The target is the amidotransferase component of bacterial anthranilate synthase / para-aminobenzoate synthase.

Target sequence: MVLMIDNYDSFTYNIVQYCLELGADIKVVRNDEISIADIQKLNCEKIIISPGPCSPNEAGISLDIVKNFKNTLPIFGICLGHQSIAQYFGAKIIEAKNMMHGKTSVINQDANNKSILFKNITSSFVATRYHSLVVEDKNLPSDIVVTARSDDDNEIMALEIKNTQIYGVQFHPESILSEYGKVIIQNFLDI

Starting minibinder: MSPEELKKFAREEYEEFEELVSSGGSNLEEYFRRLMALLDRNNISYREFMFYVEELIIEDELQ

Co-folded model of the target and the binder:
């Protein structure tokens, strides 16, 4: 069973549909309606942290999930979830160079740091961005590995955490305008 | 179905989804199965339906 933490975001709709289409057993819970102890009792196999408003500081249980499950479960953070992962590991969350409101960018995979999330995906692809905040691209903690960037404004678009199964993407793979979105979600579900 | 009718339908279906999540999220598979059947009976592709859902999100009408 895959547990999805809904940060009260409308894109949760399409993430859930993609997971169900791919055959996942998914449970959705709001970020303020479950405890760490409750999650432990669910015996879930993976956690997805949804997009959402505001910053990681306002994302309910999202930071605590990263803290408590970083060494035991695969975690996939999308947009706000990606930012919550990065913040937990010591990165700063700052205003983006360009505020994105449903616009697409070309996403370039890092030449050296390949991600399992991008298996069977071209080195460059188009994805939807919907965000005003990003992970600051300086003084990154050594545990954070950048795995993709935007071609237009060179913002961090994907990351993973060394020696864990924790992945984040800033872009919205669940958007119908994103290339390979279902493939990215499948690659996570396959872990 | 017209673009306006599809947008209204998309809003109504999203609101039902939100109600299911608020009620514990136990019927989501059944909800999407029912939705797919309804789209099929009306000759609407899921991609076309989702286009209107995302249009509503971008316009901030679902938040």
């Amino acid at each position: 069973m895959v547990l999805m933490i809904d940060n009260y975001d409308s894109f949760t709709y399409n993430i859930v549909q993609y997971c169900l289409e791919l055959g996942a057993d998914i449970k959705v819970v709001r970020n303020d309606e479950i405890s760490i102890a409750d999650i432990q009792k669910l015996n879930c196999e993976k956690i997805i942290i949804s997009p959402g408003p505001c910053s990681p500081n306002e994302a309910g249980i999202s930071l605590d999930i990263v803290k408590n499950f970083k060494n035991t479960l695969p975690i996939f953070g999308i947009c706000l979830g990606h930012q919550s992962i990065a913040q937990y590991f010591g990165a700063k969350i700052i205003e983006a160079k360009n505020m994105m409101h449903g616009k697409t960018s070309v996403i370039n995979q890092d030449a050296n740091n390949k991600s399992i999330l991008f298996k069977n995906i071209t080195s460059s692809f188009v994805a939807t961005r919907y965000h005003s905040l990003v992970v600051e691209d300086k003084n990154l903690p050594s545990d954070i590995v950048v795995t993709a960037r935007s071609d237009d404004d060179n913002e961090i678009m994907a990351l993973e955490i060394k020696n864990t199964q924790i992945y984040g993407v800033q872009f919205h793979p669940e958007s119908i305008l994103s290339e390979y979105g279902k493939v990215i979600i499948q690659n996570f579900l396959d872990i | 179905m017209s673009p306006e009718e599809l947008k209204k339908f998309a809003r109504e279906e999203y609101e039902e989804f939100e109600e299911l999540v608020s009620s514990g999220g136990s019927n989501l598979e059944e909800y999407f199965r029912r939705l797919m059947a309804l789209l099929d009976r009306n000759n609407i592709s899921y991609r076309e339906f989702m286009f209107y859902v995302e249009e509503l999100i971008i316009e901030d009408e679902l938040q």

All structures and changes in binding described here are computational predictions, not measurements.

## Candidate 1: Y46F

The binder's Tyr46, on helix 3, hydrogen-bonds to the target's Asn14 and rests against its Gln17. Y46F removes just the hydroxyl.

Predicted binding is stronger, and this becomes the baseline. Phe46 gives up the hydrogen bond, keeps Gln17 and adds contact with the target's Glu21, which the binder's Phe32 now reaches too. Without a hydroxyl to satisfy, the ring is probably freer to settle along the nonpolar stems of these side chains.

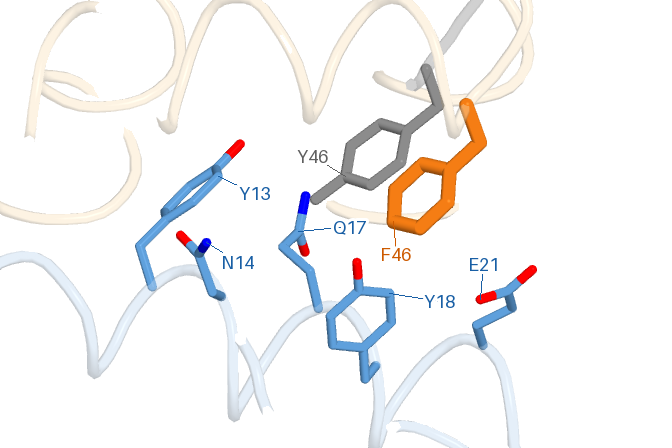
Y46F near target Asn14, Gln17 and Glu21, with the old side chain gray, the new one orange and target residues blue. Here and below, any dashes link polar atoms that lie close in one sampled model; the description keeps to bonds found in a majority of the models.

## Candidate 2: F17I, E29M, Y31F

On binder helix 1, Phe17 lies against the target's Tyr13 and Val16. On helix 2, Glu29 grazes target Leu20, while Tyr31 both contacts and hydrogen-bonds to Tyr13.

The candidate ranks far lower and is dropped. It has no reliable bound structure to inspect. Removing a ring and a hydroxyl from around Tyr13 is a plausible cause, though the three mutations cannot be separated.

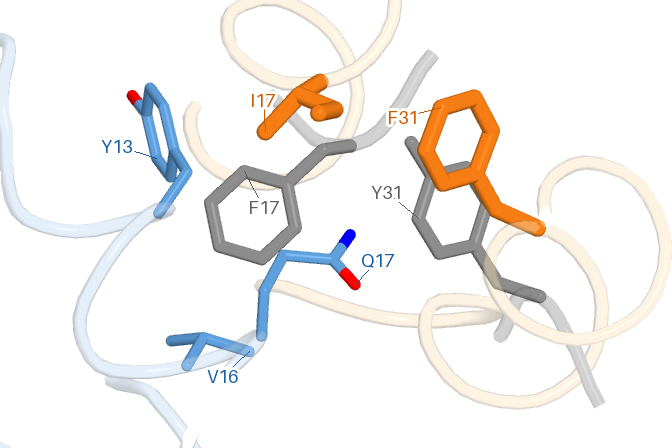
F17I and Y31F with target Tyr13, Val16 and Gln17.

## Candidate 3: L35F, F46L, R47M

The binder's Leu35 only brushes target Tyr13 and Gln17. Its Phe46 covers Gln17 and Glu21, and its Arg47 makes slight contact with Ile176 in a target loop.

Predicted binding weakens, so the baseline stands. Phe35 remains marginal and Met47 settles against Ile176, but Leu46 retains only Glu21. The binder's Tyr31 and Met50 both leave Tyr13. Those losses may outweigh the nonpolar contact gained at the loop.

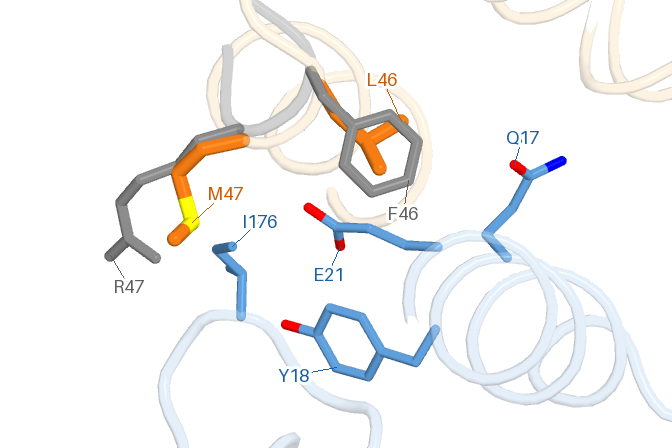
F46L and R47M with target Gln17, Glu21 and Ile176.

## Candidate 4: S22G, E29R, F51Y

In the baseline, binder Ser22 and Glu29 lightly touch the target's Arg30 and Leu20, respectively, and Phe51 leans on its Ile176.

This combination ranks much lower and is set aside. Arg29 lies against Leu20 and hydrogen-bonds to the backbone of target Ala24, while Tyr51 keeps Ile176. Elsewhere, binder Leu28 loses Leu20 and binder Glu54 loses target Phe11. The contacts do not readily explain so large a drop, though glycine might loosen the end of helix 1.

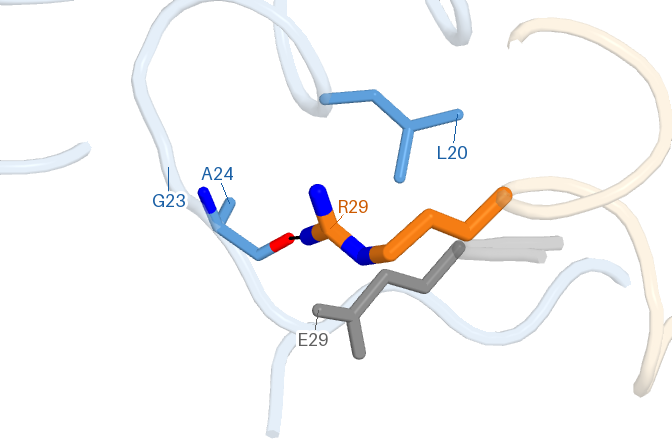
E29R beside target Leu20, Gly23 and Ala24.

## Candidate 5: V21Y, F46K, Q63F

The binder's Val21 sits against Val28 and Arg30 on a target strand, and its Phe46 lies over Gln17 and Glu21. Gln63, its terminal residue, has no consistent partner.

Predicted binding is much weaker, and none of these is kept. Tyr21 adds a hydrogen bond to target Asp6, and Phe63 stays free. Lys46 forms a salt bridge with Glu21 but comes near the target's like-charged Lys182. Meanwhile, binder Glu18 loses its salt bridge to Arg30, and binder Tyr31 no longer nestles against Tyr13. The new polar interactions seem to come at the expense of the existing fit.

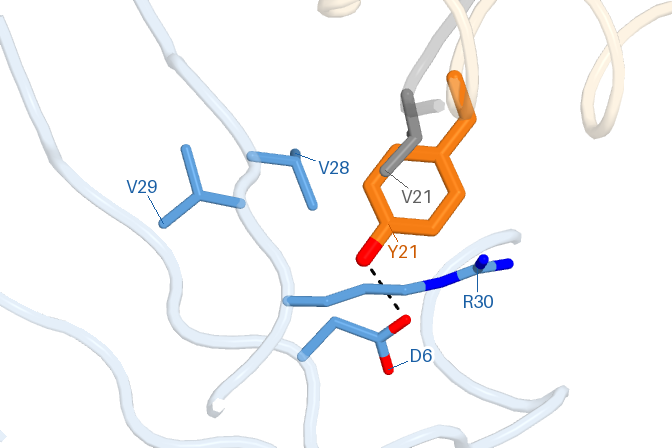
V21Y with target Asp6, Val28 and Arg30.

## Candidate 6: F49Y, F51Y, Q63L

Two rings on binder helix 3 gain hydroxyls: Phe49, which contacts target Tyr13, and Phe51, which contacts target Ile176. The unengaged Gln63 becomes leucine.

The candidate ranks higher, and all three mutations enter the baseline. Tyr49 stays against Tyr13 and now hydrogen-bonds to it as well. Tyr51 only skims Ile176, and Leu63 just reaches target Ser10. The added hydrogen bond is the most appealing explanation, since it costs none of that ring contact, but F49Y is not tested alone.

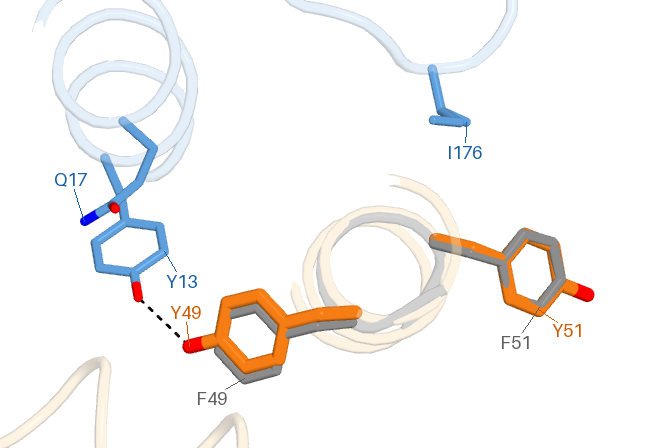
F49Y and F51Y with target Tyr13, Gln17 and Ile176.

## Candidate 7: G24D, F32K, M50W

Gly24, in a binder loop, makes a backbone hydrogen bond to target Lys27. Binder Phe32 covers the target's Leu20 and Glu21, and binder Met50 lies along its Asn14 and Gln17.

The ranking falls sharply, and the baseline is unchanged. No dependable pose emerges. Aspartate could restrict the loop, lysine puts a charge beside Leu20, and tryptophan may be too bulky for the space methionine fills. Any of these could be responsible.

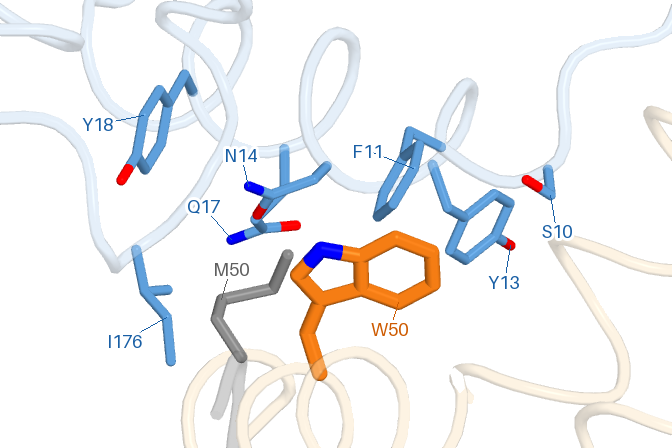
M50W among target Tyr13, Asn14, Gln17 and Tyr18.

## Candidate 8: Y14I, G25S, E29K

The binder's Tyr14 contacts target Ser10 and Tyr13. Its loop residue Gly25 shares a backbone hydrogen bond with target Val28, and its Glu29 lies at the fringe of Leu20.

Predicted binding strengthens, making this the new baseline. Ile14 keeps only Tyr13, and Ser25 has no lasting target contact. Lys29 now lies against target Asp25, and binder Met50 extends to target Tyr18.

Trading an acid for a base near Asp25 may help, although no salt bridge appears. Arginine here was part of a much lower-ranking candidate, however, so positive charge is no guarantee, and the credit belongs to the set.

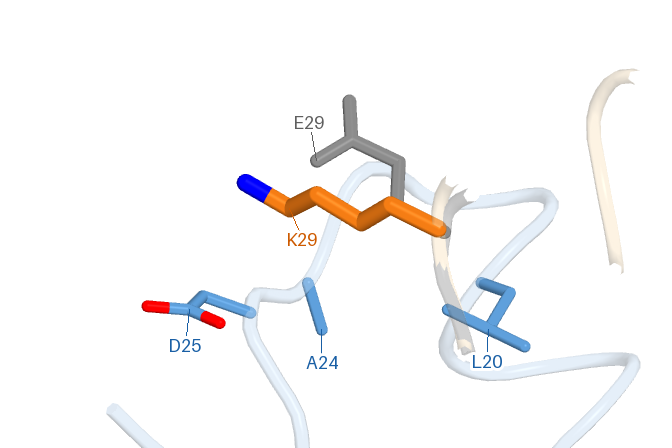
E29K beside target Leu20, Ala24 and Asp25.

## Candidate 9: L6I, N43G, Y51V

Neither Leu6 nor the loop residue Asn43 of the binder makes steady contact with the target. Its Tyr51 rests on target Ile176 in the current baseline.

The ranking is essentially unchanged, so the baseline is retained. Ile6 and Gly43 stay off the interface, and Val51 still reaches Ile176, though binder Ile58 loses target Tyr130. A small nonpolar side chain appears sufficient at position 51.

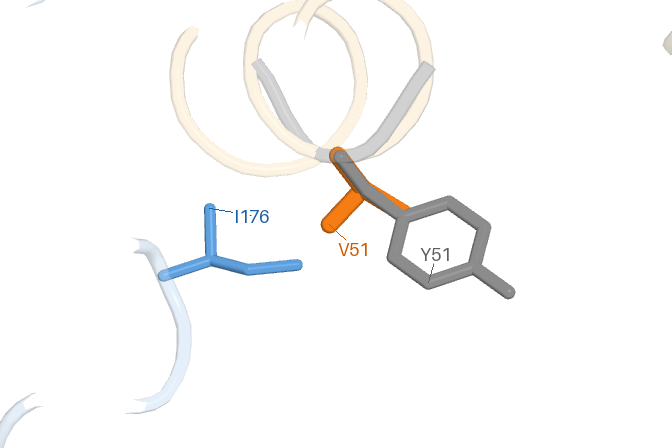
Y51V next to target Ile176.

## Candidate 10: Y49V, M50Y, V53P

All three sites lie on binder helix 3. Tyr49 and Val53 contact target Tyr13, with Tyr49 also hydrogen-bonding to it, while Met50 spans the target's Asn14, Gln17 and Tyr18.

Predicted binding is far weaker, and the mutations are discarded. The complex cannot be modelled with confidence. Proline lacks the backbone NH a helix needs, making it a strong suspect, but valine also forfeits a hydroxyl and tyrosine may crowd position 50.

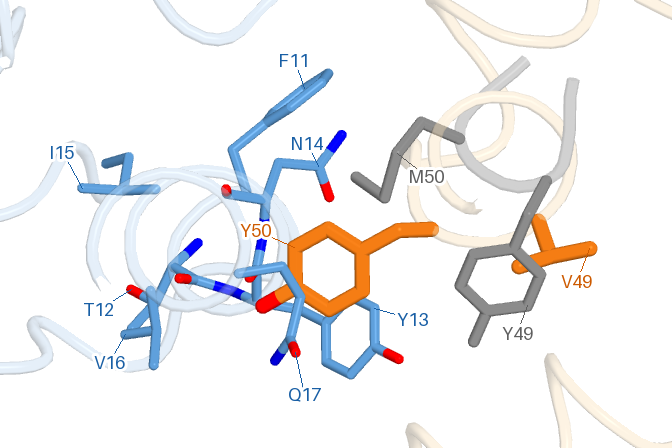
M50Y and Y49V laid onto the baseline's pose, near target Tyr13, Asn14 and Gln17.

## Candidate 11: I14S, E54Q, I57F

Binder Ile14 touches target Tyr13, and binder Ile57 touches Ser10 and Phe11. The binder's Glu54 fits against target Phe11, Ser175 and Ile176, hydrogen-bonding to Ser175 and to the Ile176 backbone.

This candidate ranks far below the baseline and goes no further. Gln54 preserves the hydrogen bonds but loses Phe11, and Phe57 also leaves Phe11 for Tyr13. Ser14 scarcely reaches Tyr13, and binder Tyr49 loses its ring contact there. Poorer coverage of both target rings may explain the drop, and a neutral amide may accept hydrogen bonds less strongly than a carboxylate.

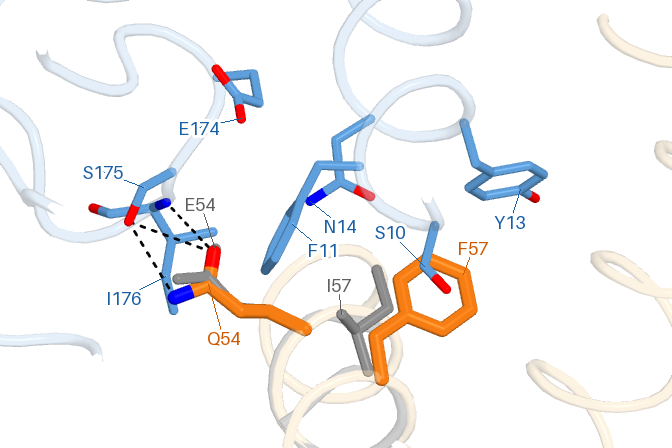
E54Q and I57F with target Phe11, Tyr13, Ser175 and Ile176.

## Candidate 12: I14P, M50Q, E54L

These mutations replace binder Ile14 beside target Tyr13, binder Met50 over Asn14, Gln17 and Tyr18, and binder Glu54, which hydrogen-bonds to the target's Ser175–Ile176 loop.

Again the ranking drops steeply, leaving the baseline in place. The binder's placement is too uncertain to read contacts from. Leucine cannot make glutamate's hydrogen bonds, glutamine is more polar than methionine, and proline probably distorts helix 1.

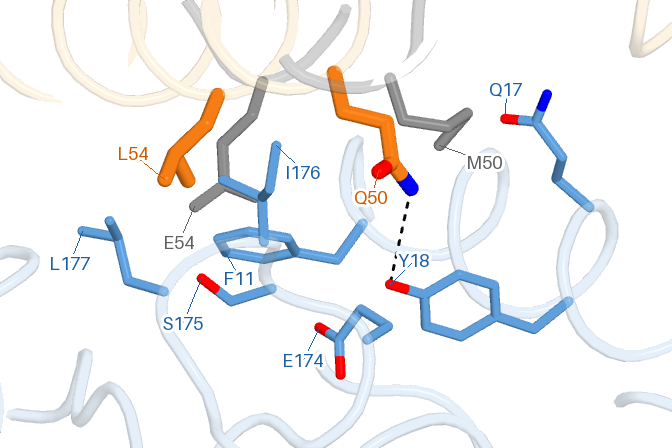
E54L and M50Q with target Phe11, Gln17, Tyr18, Ser175 and Ile176.

## Candidate 13: E18L, L28P, E54K

The binder's Glu18 forms a salt bridge with target Arg30, while also sitting near the like-charged Asp6. Binder Leu28 contacts target Leu20 and Val28, and binder Glu54 holds the Ser175–Ile176 loop.

Much weaker predicted binding rules this set out. There is no trustworthy pose, but the chemistry suggests several causes: leucine removes the salt bridge, proline replaces a nonpolar contact on helix 2, and lysine cannot accept hydrogen bonds from the loop.

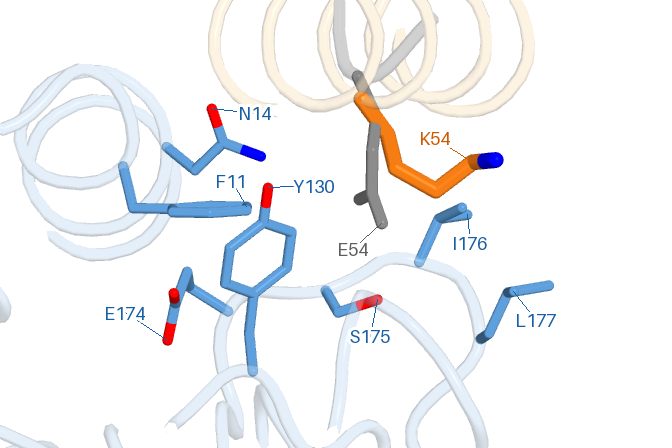
E54K with target Phe11, Ser175 and Ile176.

## Candidate 14: N27A

Asn27 lies in the binder loop leading into helix 2 and has no regular contact with the target.

The mutant ranks lower and is not carried forward. Ala27 makes no steady contact either, yet its neighbours shift. Binder Ser25 and Lys29 gain a hydrogen bond and a salt bridge, respectively, to target Asp25. But binder Val21 and Ser22 lose Arg30, and binder Leu28 trades target Val28 for Ile26. Asparagine often caps the start of a helix, so it may be holding this segment in position.

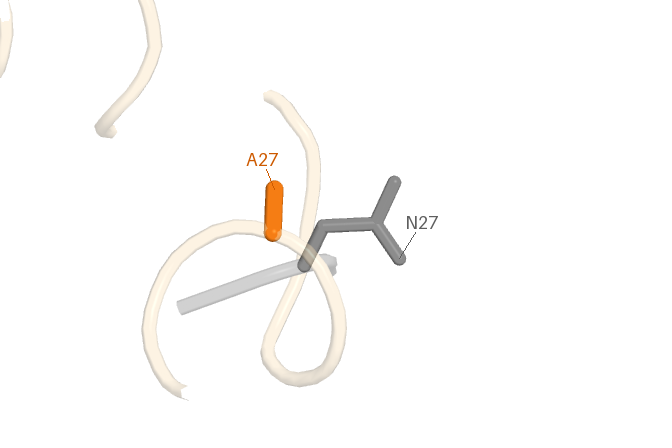
N27A, with no target residue close enough to be drawn.

## Candidate 15: F17L, V53T, E54Y

Binder Phe17 contacts target Tyr13 and Val16, and binder Val53 also meets Tyr13. The binder's Glu54 lies against Phe11 and hydrogen-bonds to Ser175 and the Ile176 backbone.

The baseline stays, as predicted binding is far weaker. Leu17 exchanges Val16 for Gln17, and Thr53 leaves Tyr13 to hydrogen-bond with target Asn14. Tyr54 keeps the surface contacts and the Ser175 bond but loses the backbone bond. Binder Val21 and Leu28 also slip off Arg30 and Val28, respectively, suggesting a wider rearrangement that the new contacts do not repay.

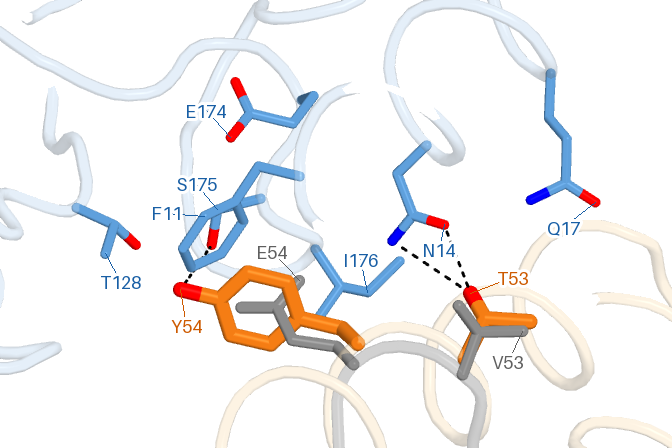
E54Y and V53T with target Phe11, Asn14, Ser175 and Ile176.

## What the predictions favor

The best design is candidate 8, which carries Y14I, G25S, E29K, Y46F, F49Y, F51Y and Q63L. It ranks far above the start, and its interface is predicted with confidence.

Final sequence: MSPEELKKFAREEIEEFEELVSSGSSNLKEYFRRLMALLDRNNISFREYMYYVEELIIEDELL

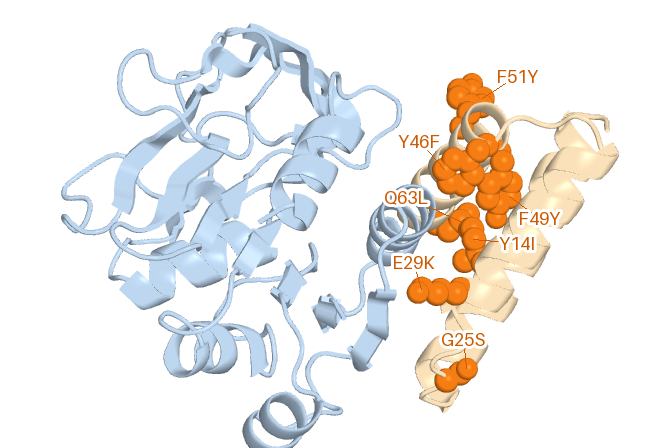
The final complex, with the target pale blue, the binder pale orange and side chains that differ from the start as orange spheres.

The predictions favor surrounding target Tyr13 with nonpolar side chains at binder positions 14, 17 and 53, plus hydrogen-bonding tyrosines at 31 and 49. Farther along that target helix, they favor binder Phe32 over Leu20 and Glu21, and flexible Met50 over Asn14, Gln17 and Tyr18. Phenylalanine over tyrosine at binder position 46 is the only gain isolated to one mutation.

At the target's Ser175–Ile176 loop, the preferred arrangement is binder Glu54 making hydrogen bonds, with Ile57 covering target Phe11. Every candidate replacing Glu54 or Met50 ranks far lower, though each carries other mutations. Position 51 seems tolerant, provided it offers Ile176 some nonpolar surface. On the other side, binder Glu18, Val21 and Ser22 hold target Arg30, while binder Leu28 covers Leu20 and Val28, apparently supported by the binder's Asn27.

The predictions argue against prolines in the helices, bulky rings at position 50, removing the Asn27 side chain, and adding polar contacts at the cost of the close fit around target Tyr13, Phe11 and Arg30.